Q: A loop phenylalanine sits amid a nanobody's site on bacterial 3-hydroxypropanoate dehydrogenase. What holds it?

The target is: MMDFAQLIRERQSVRSYADTPVEPEKLAMLVDAVRLAPSASNAQPWKLVMVDDPVLRGEIAQATFSQAIAFNRFAPQAPVIAVLTIERTRTITQIGGWLKDREYQLIDIGIAAEHLCLQAAELGLGTCMIGWFNEKKIKHLLRIPRGTRIGLLVTIGYPAEGYPVRPKVRKETAQMSSFNGY

The starting nanobody, numbered sequentially, is: QVQLQESGGGLVQAGGSLRLSCAASGNIRGFIQLGWYRQAPGKERELVASIIIDDEIYYADSVKGRFTISRDNAKNTVYLQMNSLKPEDTAVYYCAAFSFKGGTFWGGESSIRGYWGQGTQVTVSS

Predicted structure:
């Protein structure tokens, strides 16, 4: 069992995948990891669409890059692509409840996506979050309702053989944190 | 605004080599993609080689094994080493850099801001 500190060091954006299919049991564990994510007012403002059908997944992947923009060209390699939507929630629990919808949904989606990515890494899978895509095309392909936004996509699969764990480039602790004042 | 300036193009015999340079007026570490593109007469512009976030590199199949893309972050410069040149490599070569404008969706306009150089001619004679 990998301890948590090791897990957060080893989880990385994987952009080269093996052909190996992902076992249904592992996909179910990823779904459960998303389901258990916290959210503002427990609103759970997401729906997770797991795409493992080769034709549909391939079409989704094609919507993440263009002739000029190559940084998502790896996406067709991933045997699974997850789509996290931003779901509308109705809340009547607090004064100013509507104010919470403006930005908390994006925070909640990010937390849920990282739950998925950390669980995947613990299972020996690689992932990469994708934030640039043709939203209209993907909504059409998945029959996502007109008023529902896509938050992000996650590629999922086994890393290609020999895929390195890269050093993380991070700001120094003193540059990104402090105590009791800015 | 980042400005890109290519240099190193010219006329070379088939089998020869050229090294293209792309000098940027600003820090290149912040771009999500840095790349070289080319456009031959009557053809569409095509991606030749690129460096993306985390230093992963892509090459077009037509140049794999012959071309090498690299960068020098201290000099804010991207290079394309072109070896074993063929007449079909003749084109105007462009340097480009891309960054996010913000947002995580494609709302009818690109969420990517692109910066392009003016191009440098490479001509490979038989």

A: The binder's Ile32, Ile52, Phe100 and Ile112 pack against that residue, Phe71, while Gln33 and Tyr37 hydrogen-bond to its loop's backbone. CDR2 meets the target's Arg15, and CDR3 covers its Trp132. All structures and outcomes here are model predictions, untested by experiment.

Q: Would E56Y help or hurt the interaction?

A: It is predicted to help, and becomes the current lead. In CDR2, Glu56 touches the target's Arg15 and hydrogen-bonds to Tyr163. Tyrosine keeps Arg15 and reaches Phe74, packing against it and bonding to its backbone. That anchor may outweigh the salt bridge lost between the binder's Asp54 and the target's Arg166.

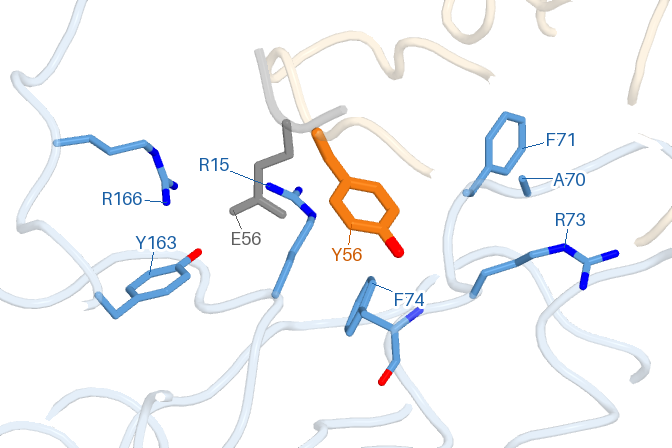
E56Y near Arg15, Phe74 and Tyr163, with the old side chain gray, the new one orange and target residues blue. Dashes in these pictures mark polar contacts in a single prediction; some don't hold up in repeat predictions, and the text doesn't count them.

Q: Does I32L/Y56F/F105M gain or lose affinity?

A: It loses predicted affinity. Leu32 in CDR1 slips off the target's Phe71. Phe56, lacking a hydroxyl, gives up the Phe74 bond and rests against Arg15 and Tyr163. Met105 in CDR3, like its predecessor, only grazes the target. Either loss could be responsible.

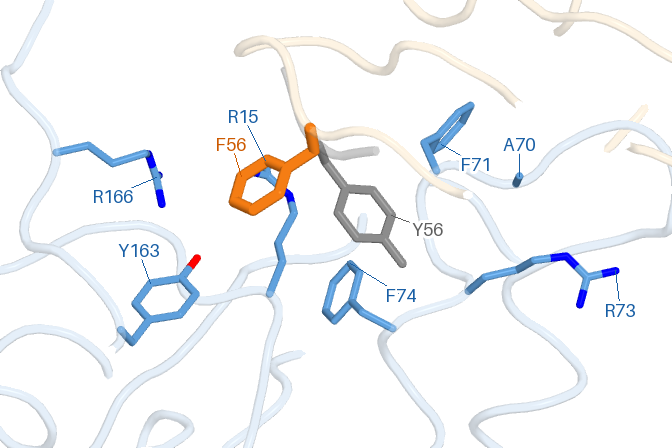
Y56F beside the target's Arg15, Phe74 and Tyr163.

Q: Does I32M/F105Y/S111T reduce affinity?

A: No, computed affinity holds, and the current lead stays. Met32 preserves the Phe71 contact and Tyr105 sheds only a marginal one. Thr111 loses serine's hydrogen bond to the target's Trp132, perhaps offset by a new one from the binder's Tyr58 to Arg73.

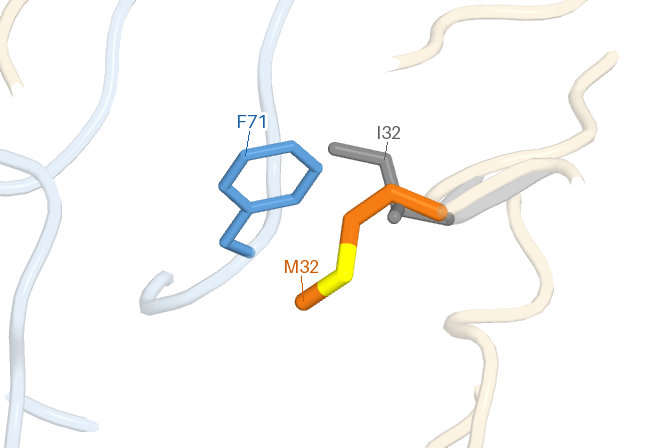
I32M beside the target's Phe71.

Q: What happens to binding with I112L?

A: It is predicted to weaken. Leucine in CDR3 retains the target's Phe71 and Trp132 and adds Ile69, but the binder's Gln33 stops packing against Ile69 and Ala70. The shifted branch may disturb that neighboring fit.

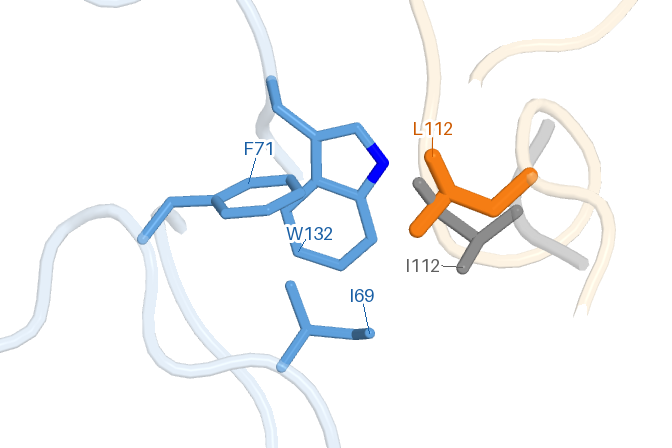
I112L among the target's Ile69, Phe71 and Trp132.

Q: Is Y58N/G108D/S111N worth pursuing?

A: Not for binding, which is modelled as about the same. Asp108 and Asn111 preserve the hydrogen bonds to the target's Trp132. Asn58 in CDR2 stays against Arg73 and adds a bond to Ala70's backbone, while the binder's Trp106 leaves Gly151. These exchanges may cancel.

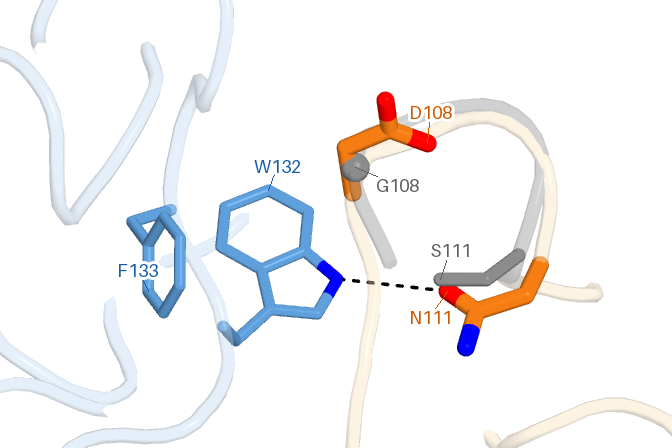
G108D and S111N near the target's Trp132 and Phe133.

Q: Evaluate the effect of I52F/G107E/G108R on affinity.

A: No discernible effect is predicted. Arg108 lies along the target's Gly131 to Phe133 and forms a salt bridge with Glu135, though close to positive Arg149. Phe52 adds Ala70 to its Phe71 contact. However, Glu107 loses glycine's backbone bond to Phe133, and the binder's Tyr56 and Phe100 release Phe74 and Phe71 respectively. New contacts seem merely to replace old ones.

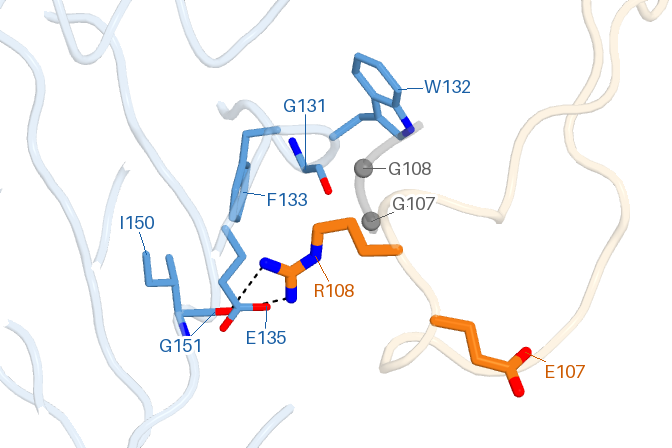
G108R and G107E near the target's Trp132, Phe133 and Glu135, with the old binder laid onto the new pose.

Q: Would Y56R/W106G/S110K help or hurt?

A: The prediction is that it helps, so this design becomes the current lead. Arg56 trades Phe74 for a hydrogen bond to the target's Phe71 backbone, still packing against Arg15 despite their like charges. Gly106 gives up tryptophan's hydrophobic contacts but bonds backbone to backbone with Gly131. Lys110, like serine, makes no lasting contact. The new bonds may explain the gain, though no edit is isolated.

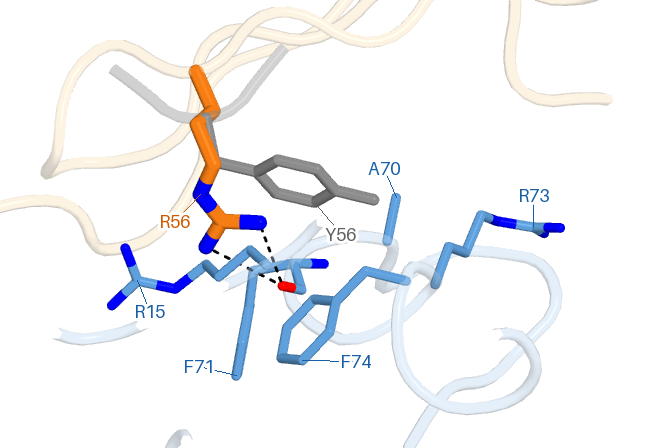
Y56R near the target's Arg15, Phe71 and Phe74.

Q: Does S50M gain or lose affinity against the current lead?

A: It is expected to lose affinity. Ser50 in CDR2 brushes the target's Ala70, whereas methionine finds no stable contact. Space may be tight, but the contacts explain little.

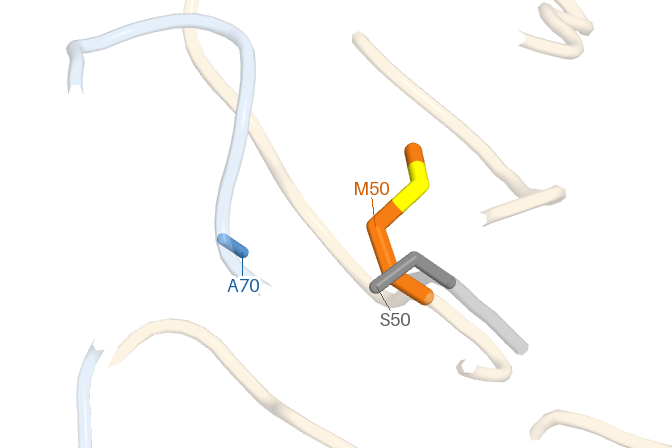
S50M beside the target's Ala70.

Q: Does I52K/D54V reduce affinity?

A: Yes, predicted affinity falls sharply. Lys52 abandons isoleucine's packing on the target's Phe71, and the binder's Phe100 loses that ring too. Val54 cannot make aspartate's salt bridge with Arg15. Hydrophobic and charge pairing vanish together, so their shares are unknown.

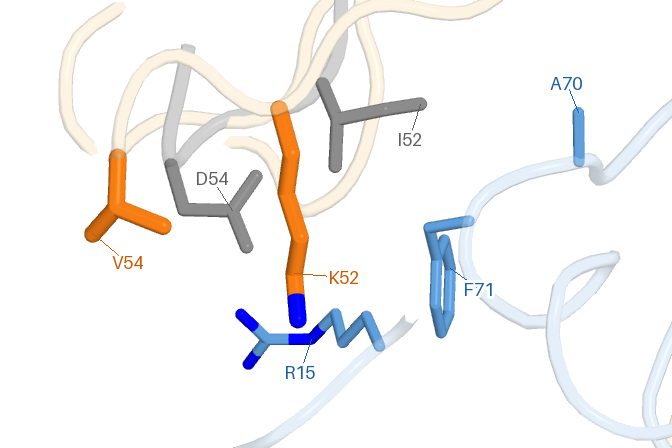
I52K and D54V near the target's Arg15, Ala70 and Phe71.

Q: What happens with S99E/I112L?

A: Modelled binding improves, making this the current lead. Position 99 in CDR3 has no persistent target contact as either residue. Ile112 by now packs only on Trp132, and leucine adds Ile69, this time with Gln33's packing intact. Since I112L alone hurts the earlier design, the benefit may depend on the changed surroundings or on an indirect effect of Glu99.

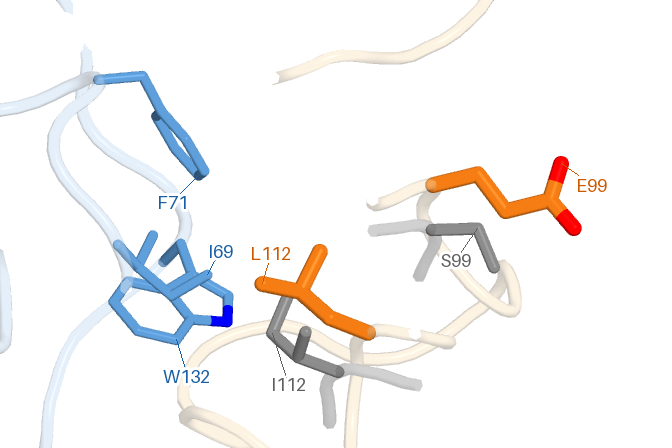
I112L and S99E, with the target's Ile69, Phe71 and Trp132.

Q: Is F105E/G107P worth pursuing?

A: Not for binding; the prediction barely moves. Glu105 keeps the backbone bond to the target's Arg149, and Pro107 goes beyond glycine's light touch to pack against Gly131, Phe133 and Gly151. But the binder's Phe100 and Gly108 lose contacts with Trp132, suggesting a loop rearranged without net benefit.

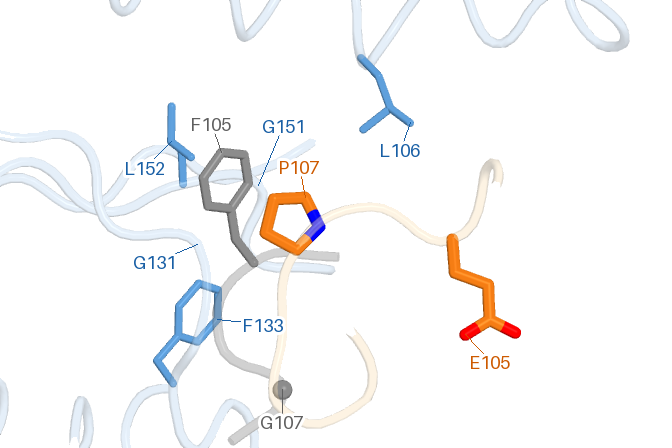
G107P and F105E near the target's Gly131, Phe133 and Gly151, with the old binder laid onto the new pose.

Q: Evaluate the effect of R56E.

A: Computed affinity decreases greatly. Glutamate still touches the target's Arg15 but cannot donate arginine's hydrogen bond to the Phe71 backbone. Reaching that backbone appears to matter more than complementing Arg15's charge.

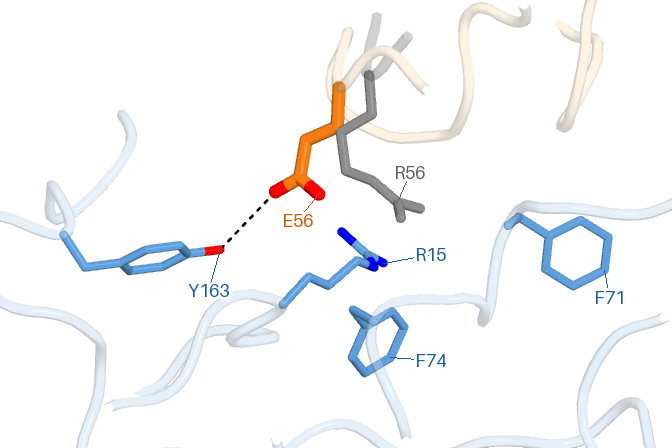
R56E near the target's Arg15 and Phe71.

Q: Would F100Y/L112F help or hurt?

A: It is predicted to hurt badly. Tyr100 loses phenylalanine's packing on the target's Phe71 and Trp132. Phe112 adds Phe71 to leucine's contacts, yet the binder's Gln33 loses its bond to Phe71, and Gly108 and Ser111 lose theirs to Trp132. The hydroxyl, the extra bulk or both may crowd this cluster.

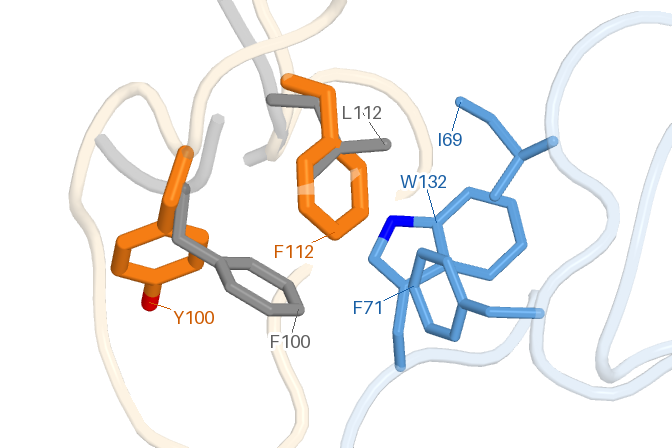
L112F and F100Y near the target's Ile69, Phe71 and Trp132.

Q: Does I52F/R56Y/G108L gain or lose affinity?

A: It loses affinity in the model. Phe52 again adds the target's Ala70, but Tyr56 only skims Arg15 and Phe74, without arginine's bond to Phe71. Leu108 trades glycine's backbone bond to Trp132 for packing along Trp132 to Asn134. The added packing apparently cannot replace those bonds.

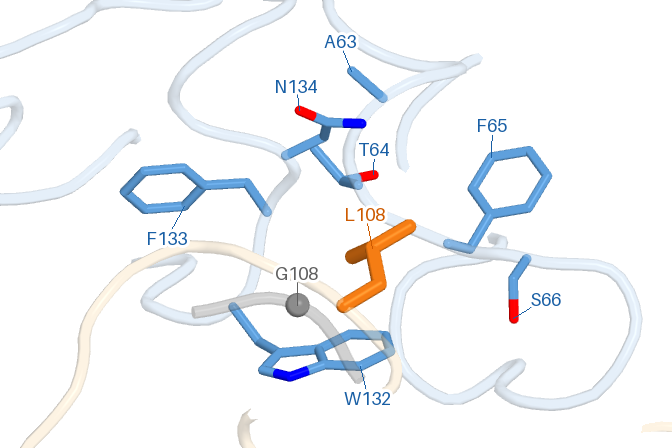
G108L beside the target's Trp132, Phe133 and Asn134.

Q: Does I52T/F105V reduce affinity?

A: No, expected affinity is about level, and the current lead stays. Thr52, branched like isoleucine, still packs against the target's Phe71. Val105 swaps Gly131 for Leu106 and keeps the Arg149 bond, which uses the binder's backbone.

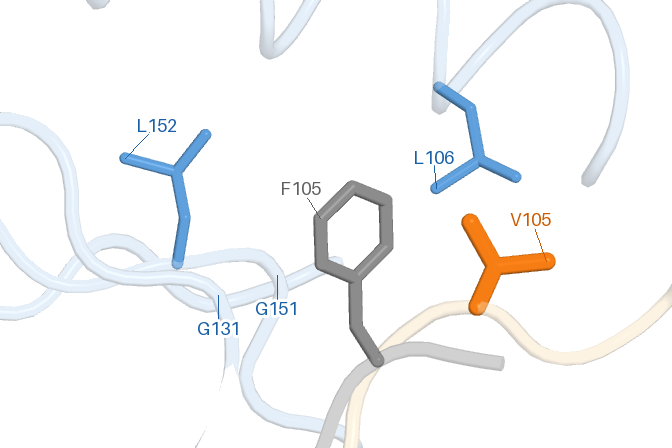
F105V near the target's Leu106, Gly131 and Gly151.

Q: Which design is best overall?

A: The one carrying E56R/S99E/W106G/S110K/I112L. It is predicted to bind far better than the start, with moderate confidence in the interface.

Its sequence is: QVQLQESGGGLVQAGGSLRLSCAASGNIRGFIQLGWYRQAPGKERELVASIIIDDRIYYADSVKGRFTISRDNAKNTVYLQMNSLKPEDTAVYYCAAFEFKGGTFGGGEKSLRGYWGQGTQVTVSS

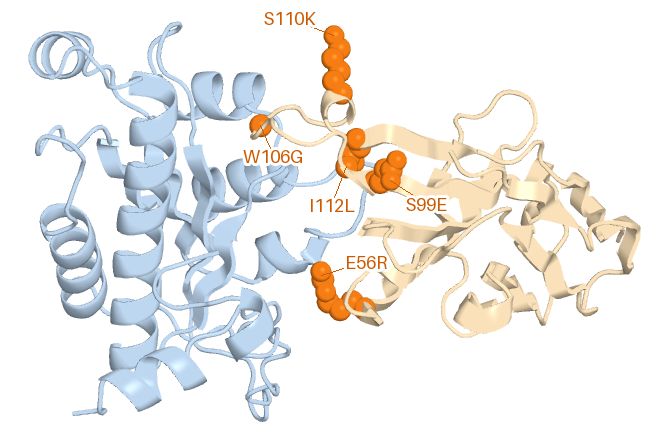
The final complex, with the target pale blue, the binder pale orange and side chains that differ from the start as orange spheres.

Q: What does this target want from a binder?

A: The predictions favor close hydrophobic packing around its Ile69, Phe71 and Trp132, supplied by the binder's Ile32, Ile52, Phe98, Phe100 and Leu112, though leucine's value depends on context. They also favor hydrogen bonds to the target's backbone: Gln33 and Tyr37 to the Ala68 to Phe71 loop, a long donor such as arginine at 56, and CDR3's backbone along Gly131 and Trp132. Asp54 supplies a negative partner for Arg15.

Binder positions 105, 107 and 111 look tolerant. The predictions argue against glutamate at 56, methionine at 50, lysine at 52 paired with loss of Asp54, and enlarging 100 and 112 together.